Nanobody substitutions against a Bacillota acyl carrier protein

The starting design is a 119-residue nanobody that rests all three CDR loops on a patch of helices and loops in its target, an acyl carrier protein from Bacillota. Nothing here is measured: every structure and every effect on binding is a model's prediction.

Target sequence: MEIKEKIREILVNTIEGLKGKNLKYDEQLITTGYIDSYEIIQLMEVFENEFFVKIDIEKISLSNFETIDAMSTLILEMKGESHE

Starting nanobody: QVQLVESGGGLVQPGGSLRLSCAASGFPISFLDGYWVRQAPGKGPEWLSHMDYLTGDTKYTDSVKGRFTISRDNAKNTLYLQMNSLKPDDTAVYYCVALLGRSRPIYYWGQGTQVTVSS

Here is the predicted structure of the unmutated complex.
Amino acid sequence: MEIKEKIREILVNTIEGLKGKNLKYDEQLITTGYIDSYEIIQLMEVFENEFFVKIDIEKISLSNFETIDAMSTLILEMKGESHE
Amino acid sequence: QVQLVESGGGLVQPGGSLRLSCAASGFPISFLDGYWVRQAPGKGPEWLSHMDYLTGDTKYTDSVKGRFTISRDNAKNTLYLQMNSLKPDDTAVYYCVALLGRSRPIYYWGQGTQVTVSS
């Protein structure tokens, strides 16, 4: 399953207000009020479990969770990028 | 989780100024609604100022409007209260308060910093 499709599935299954929505990958989720900061903590935990990543809380911003596209970028960065 | 530590309080003369700082750790302050609350001796808490985490819009209670300014620096993970034209009535313990999650709110409080306005 493509990472963006898996993210969309997670969103609609985890966030009560998103059930049954057909979310576009560029749809704004925070600006619209669809998700709040409590739900972002929930999503971080689900993403860590589903994608086998650790999300560094000191390096995240609201923009990381604004869209499915942005969440995909964050997850890919956490999966394999190393810094020396 | 979220920890808030206030600083910048002290003794100041009437008409003076102070800037309070609230250093946050454990979570980015840009995700949190920010507040300043004060409590004078023998009085209940007074909610002075609010900063909306999404829009950055600010609101103030009438007693401090025009004299106090809430601001934040996301790079330093710090909320501020600039206090000008201080009066003896502003003497209180000042608390930084942060709200996580508007649908299921969790309020985090600092330990407070004393401000004393006296000649």

Residues are numbered sequentially along each chain, not by an antibody scheme. In CDR1, F27 lies against target I41 and I57, while F31 sits among target S37, I40, I60, S61 and L62 and makes a backbone hydrogen bond to S37. In CDR2, Y53 meets target L62 and L54 meets target I30. In CDR3, the backbone from G101 to S103 hydrogen-bonds to target S37 and D36, L100 rests on target S37 and I41, and R104 and I106 lean on target Y38.

1. Q: Is the candidate with S to I at position 30 and F to S at position 31 predicted to bind worse than the starting design? A: Yes, far worse. In the starting CDR1, S30 only grazes target L62, whereas F31 fills a largely hydrophobic patch. The candidate cannot be placed reliably on the target. Losing the ring is a plausible cause, though the two substitutions are not separated.

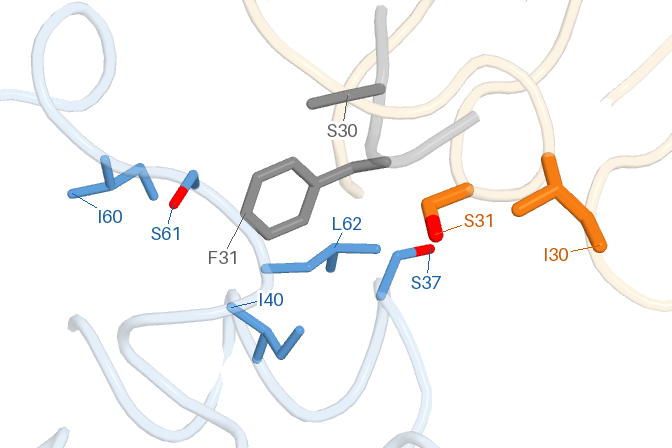
Positions 30 (S to I) and 31 (F to S) are shown near target S37, I40, I60 and L62, with old side chains gray, new ones orange and target residues blue. Throughout, dashed lines are the polar contacts of just the one model drawn; only those that persist from model to model count as bonds in the text.

2. Q: How should the candidate with Y to N at position 53 and L to F at position 54 rank against the running best in predicted binding? A: Far below it. These CDR2 residues originally cover target L62 and I30, and no dependable pose emerges once they change. Asparagine offers less nonpolar surface and phenylalanine needs more room, so either could be responsible.

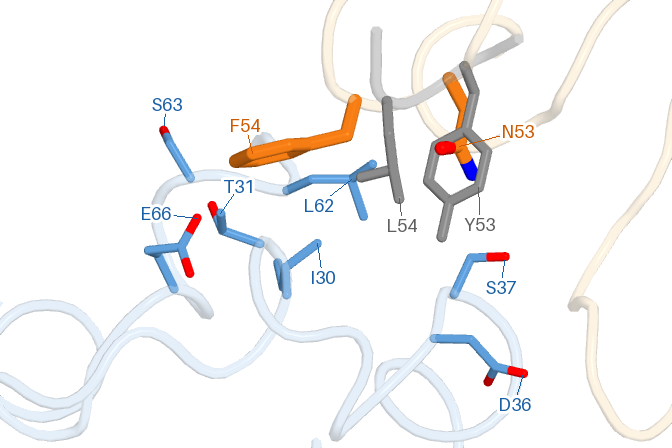
Positions 53 (Y to N) and 54 (L to F) are shown with target I30, S37 and L62.

3. Q: If F to V at position 31 were the only difference from the running best, would predicted binding remain the same? A: No, it would fall sharply. The model finds no convincing way to seat this candidate. Valine is hydrophobic but probably too short to span target I40, I60 and L62 as the ring does.

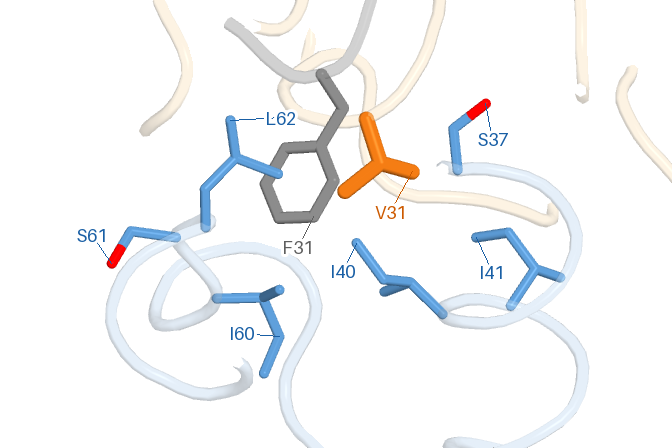
F to V at position 31 is shown among target S37, I40, I60 and L62.

4. Q: With F to T at position 31, is the nanobody expected to bind more tightly than the running best? A: No, far less tightly. Its placement is again uncertain. Threonine resembles valine in shape, and its hydroxyl apparently cannot make up for the ring's broad contact with target I40, I60 and L62.

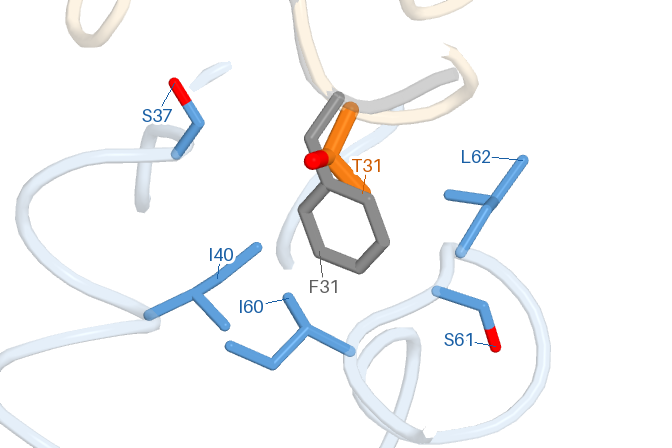
F to T at position 31 is shown beside target S37, I40, I60 and L62.

5. Q: Is the candidate with Y to F at position 53 a worse predicted binder than the running best? A: Yes, worse. Either ring lies against target L62, so the contacts do not explain the drop. Only the hydroxyl is removed, which suggests that this CDR2 position benefits from a polar tip.

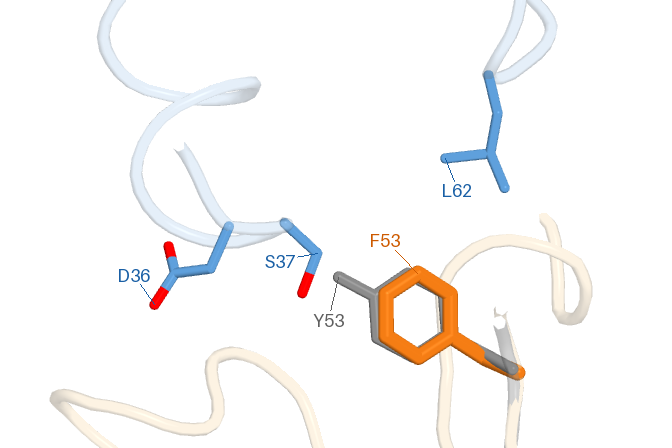
Y to F at position 53 is shown with target D36, S37 and L62.

6. Q: Where does the candidate with F to L at position 27 and G to W at position 101 rank in modelled binding? A: Below the running best. Beforehand, F27 covers target I41 and I57, and the G101 backbone bonds to target S37. Afterward, there is no trustworthy pose. Leucine may cover less surface, or tryptophan may crowd the close approach of CDR3.

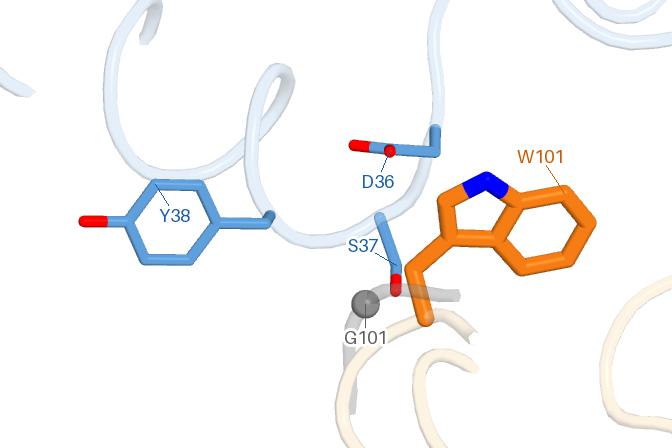
G to W at position 101 is shown near target D36, S37 and Y38.

7. Q: If L to F at position 100 were the only change, would computed binding match that of the running best? A: No, it would decrease. Leucine at this CDR3 position fits against target S37 and I41. A larger, rigid ring may fit less well, although the candidate's pose is too uncertain to confirm that.

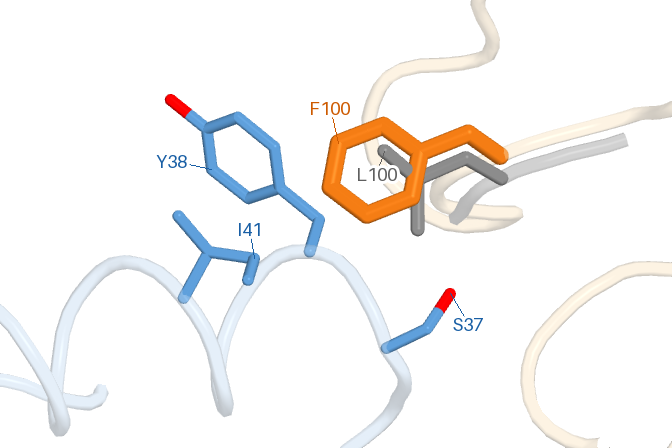
L to F at position 100 is shown with target S37, Y38 and I41.

8. Q: With L to V at position 54 and S to R at position 103, is the nanobody predicted to bind more tightly than the running best? A: Yes, far more tightly, and both substitutions are carried forward. V54 touches target I30 as leucine does. R103 keeps the backbone hydrogen bond to target D36 and trades serine's side-chain bond to D36 for a bond to the target Y34 backbone and a salt bridge with target E39. Nearby, target Y38 gains contact with binder L100 and loses it with R104. A long, positive side chain plausibly suits this acidic patch, but neither substitution is tested alone.

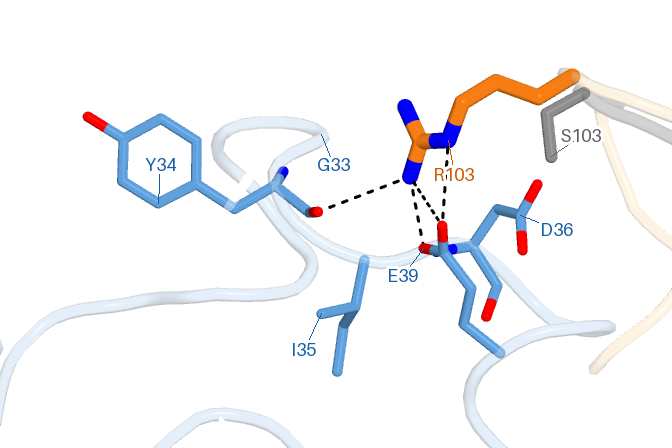
S to R at position 103 is shown with target G33, Y34, D36 and E39.

9. Q: Is the candidate with G to L at position 56 predicted to bind worse than the running best? A: No, they are comparable. Neither residue at this CDR2 position keeps a lasting contact with the target, so the added side chain seems to have nothing to grip. The running best keeps glycine.

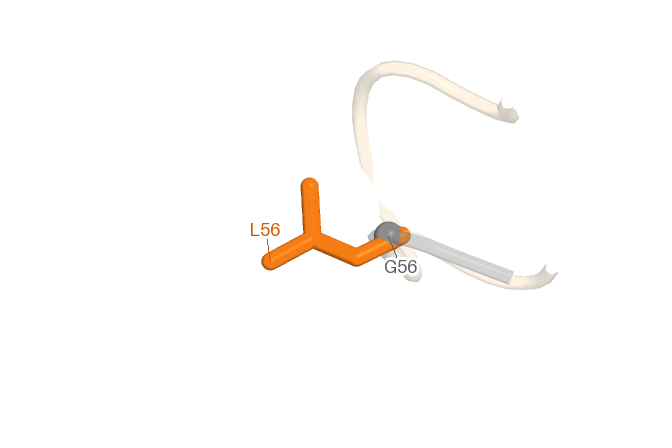
G to L at position 56 is shown, with no target residue close enough to draw.

10. Q: How should the candidate with P to L at position 28 and F to L at position 31 rank in predicted binding? A: Far below the running best. L28 extends proline's contact with target I57 to E58 and I60. L31 retains the backbone bond to target S37 and contact with L62, but lets go of I40, I60 and S61. That loss fits the idea that position 31 needs its ring, though removing proline may also loosen CDR1.

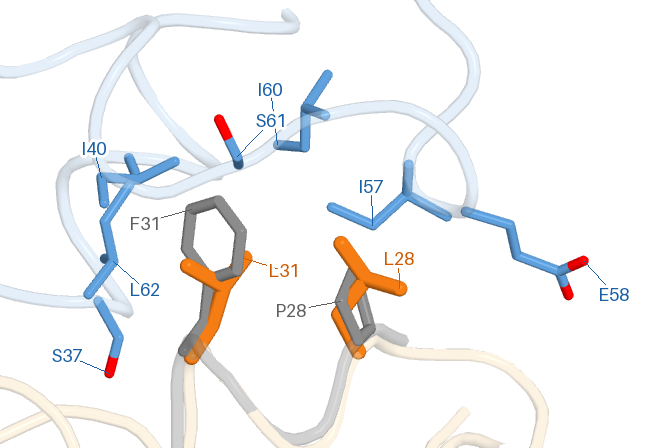
Positions 28 (P to L) and 31 (F to L) are shown with target I40, I57, E58, I60 and L62.

11. Q: If V to T at position 54 and R to G at position 102 were the only differences from the running best, would modelled binding stay the same? A: No, it would drop steeply. The more polar T54 loses hold of target I30, while G102 preserves the backbone bond to target D36. Binder F27 and P28 also leave target I57, and F27 picks up target M44. Lost hydrophobic contact, a more flexible CDR3, or both could account for the result.

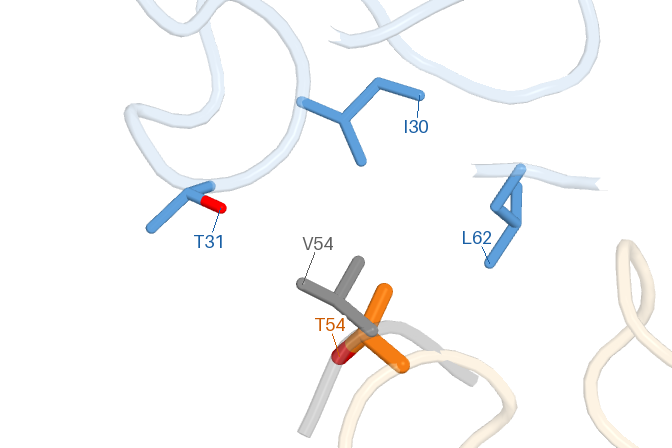
V to T at position 54 is shown near target I30, T31 and L62.

12. Q: With Y to N at position 53 and R to K at position 102, is binding expected to be tighter than in the running best? A: No, much weaker. In the running best, Y53 rests on target S37 and L62 and hydrogen-bonds to the S37 backbone, a possible role for the hydroxyl removed in candidate 5. The shorter N53 merely brushes those residues. K102 keeps the positive charge and the backbone bond to target D36, so position 53 is the likelier cause, though it is not isolated.

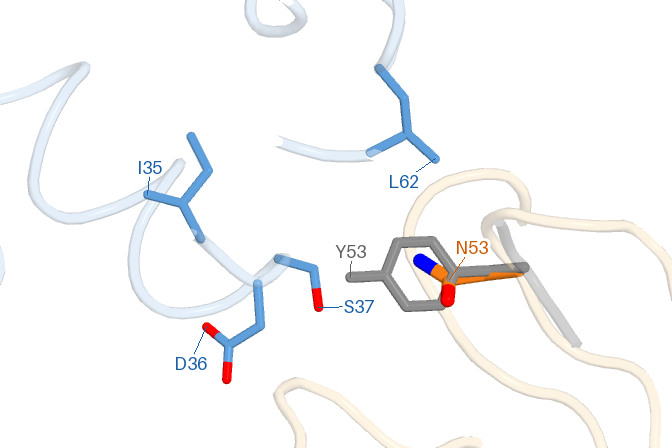
Y to N at position 53 is shown with target D36, S37 and L62.

13. Q: Is the candidate with F to P at position 27 and F to S at position 31 a worse predicted binder than the running best? A: Yes, far worse. CDR1 gives up the ring on target I41 and I57 as well as the ring on target I40, I60 and L62, and no reliable pose remains. This probably strips away much of the loop's hydrophobic grip, and proline may also reshape it.

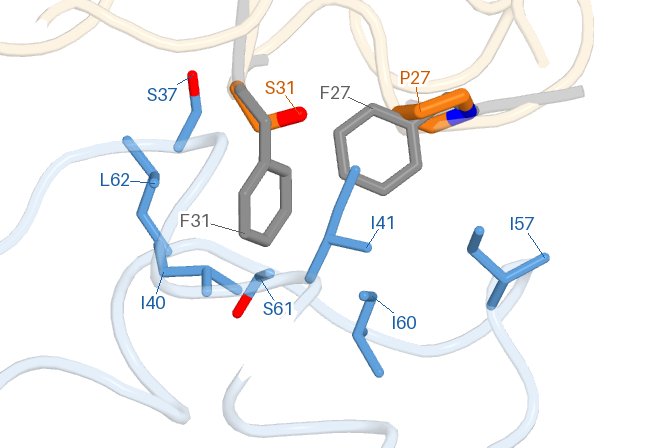
Positions 27 (F to P) and 31 (F to S) are laid onto the earlier design's pose near target I40, I41, I57 and L62.

14. Q: How does the candidate with L to F at position 32 rank against the running best in computed binding? A: Above it, so F32 is carried forward. Neither residue at this CDR1 position holds a steady contact with the target, but binder F27 now reaches target M44. The effect appears indirect, perhaps because the larger ring adjusts how the loop sits.

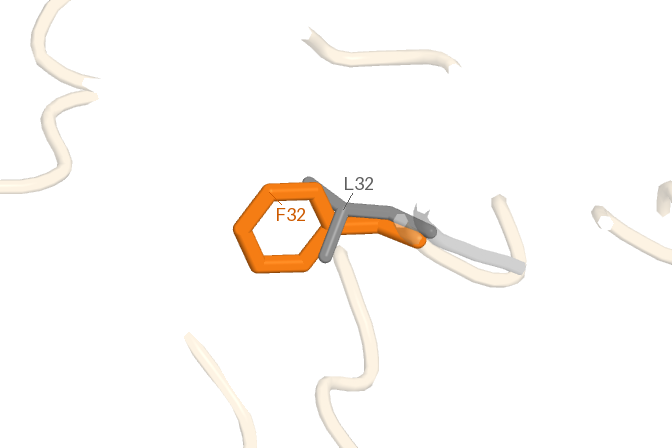
L to F at position 32 is shown, with no target residue near enough to appear.

15. Q: If S to R at position 30 were the only difference from the running best, would predicted binding remain the same? A: No, it would decrease greatly. Serine only skims target L62, whereas arginine hydrogen-bonds to the backbone of target I57 and I60. However, binder F27 loses target M44, and binder F31 loses a contact with target F65. The new bonds may come at the cost of unseating the neighboring rings.

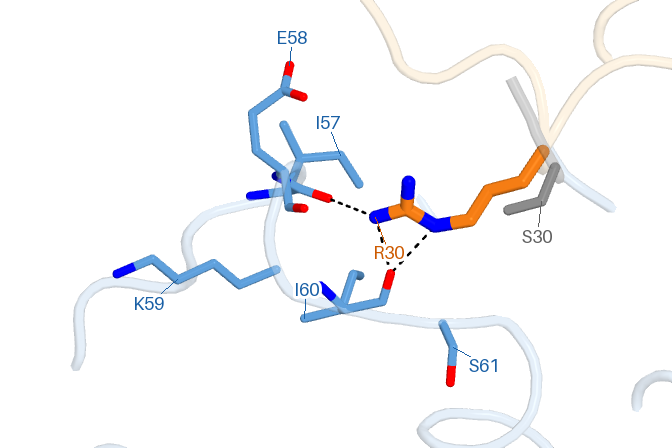
S to R at position 30 is shown with target I57, E58, K59 and I60.

16. Q: With F to Y at position 27, is the nanobody predicted to bind more tightly than the running best? A: No, less tightly. Tyrosine still lies on target I41, M44 and I57, but binder F31 loses touch with target F65. The added hydroxyl may be poorly accommodated on this nonpolar surface and nudge CDR1 aside.

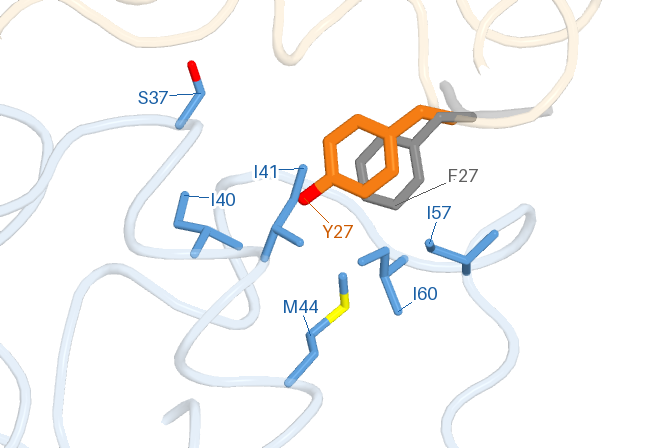
F to Y at position 27 is shown against target I41, M44 and I57.

17. Q: Is the candidate with G to L at position 56 and L to A at position 99 predicted to bind worse than the running best? A: No, it is better, and both substitutions are kept. L56 still has no lasting target contact, and A99 gives up leucine's faint touch on target S37. Elsewhere, binder F31 settles against target S37 and binder R102 against target D36. Since L56 alone makes little difference in candidate 9, the smaller residue at 99 may be letting CDR3 sit closer, though it is never tested alone.

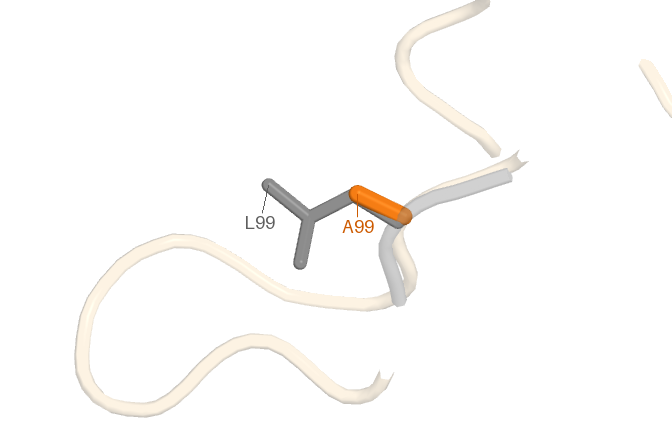
L to A at position 99 is shown, with no target residue within drawing range.

Candidate 17 is the overall best, with predicted binding far better than the start. It carries L to F at position 32, L to V at 54, G to L at 56, L to A at 99 and S to R at 103, and its interface is modelled with confidence.

Final nanobody: QVQLVESGGGLVQPGGSLRLSCAASGFPISFFDGYWVRQAPGKGPEWLSHMDYVTLDTKYTDSVKGRFTISRDNAKNTLYLQMNSLKPDDTAVYYCVAALGRRRPIYYWGQGTQVTVSS

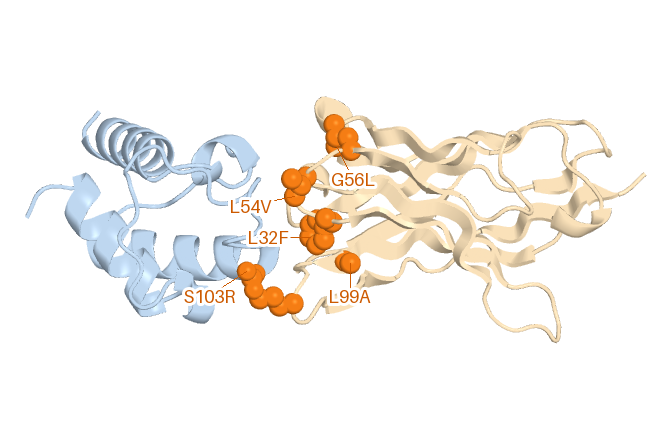
The whole final complex is shown with the target pale blue, the binder pale orange and the side chains that differ from the start as orange spheres.

The predictions favor a binder that covers the target's hydrophobic surface with aromatic rings. Phenylalanine at position 31 spans target I40, I60, L62 and F65, and every candidate with a smaller residue there fares far worse. Position 27 prefers phenylalanine to tyrosine against target I41, M44 and I57, while position 53 prefers tyrosine, whose hydroxyl can reach the target S37 backbone. Modest aliphatic side chains complete the cover, with V54 on target I30 and L100 and I106 on target Y38.

At the acidic patch, the favored design holds the backbone of positions 101 to 103 against target S37 and D36, with R102 resting on D36 and R103 forming salt bridges to D36 and E39. Away from direct contact, F32 helps, as does A99 paired with L56. The predictions argue against shrinking the interface rings, putting phenylalanine at position 100, or adding hydrogen bonds that disturb existing packing, as arginine at position 30 appears to do.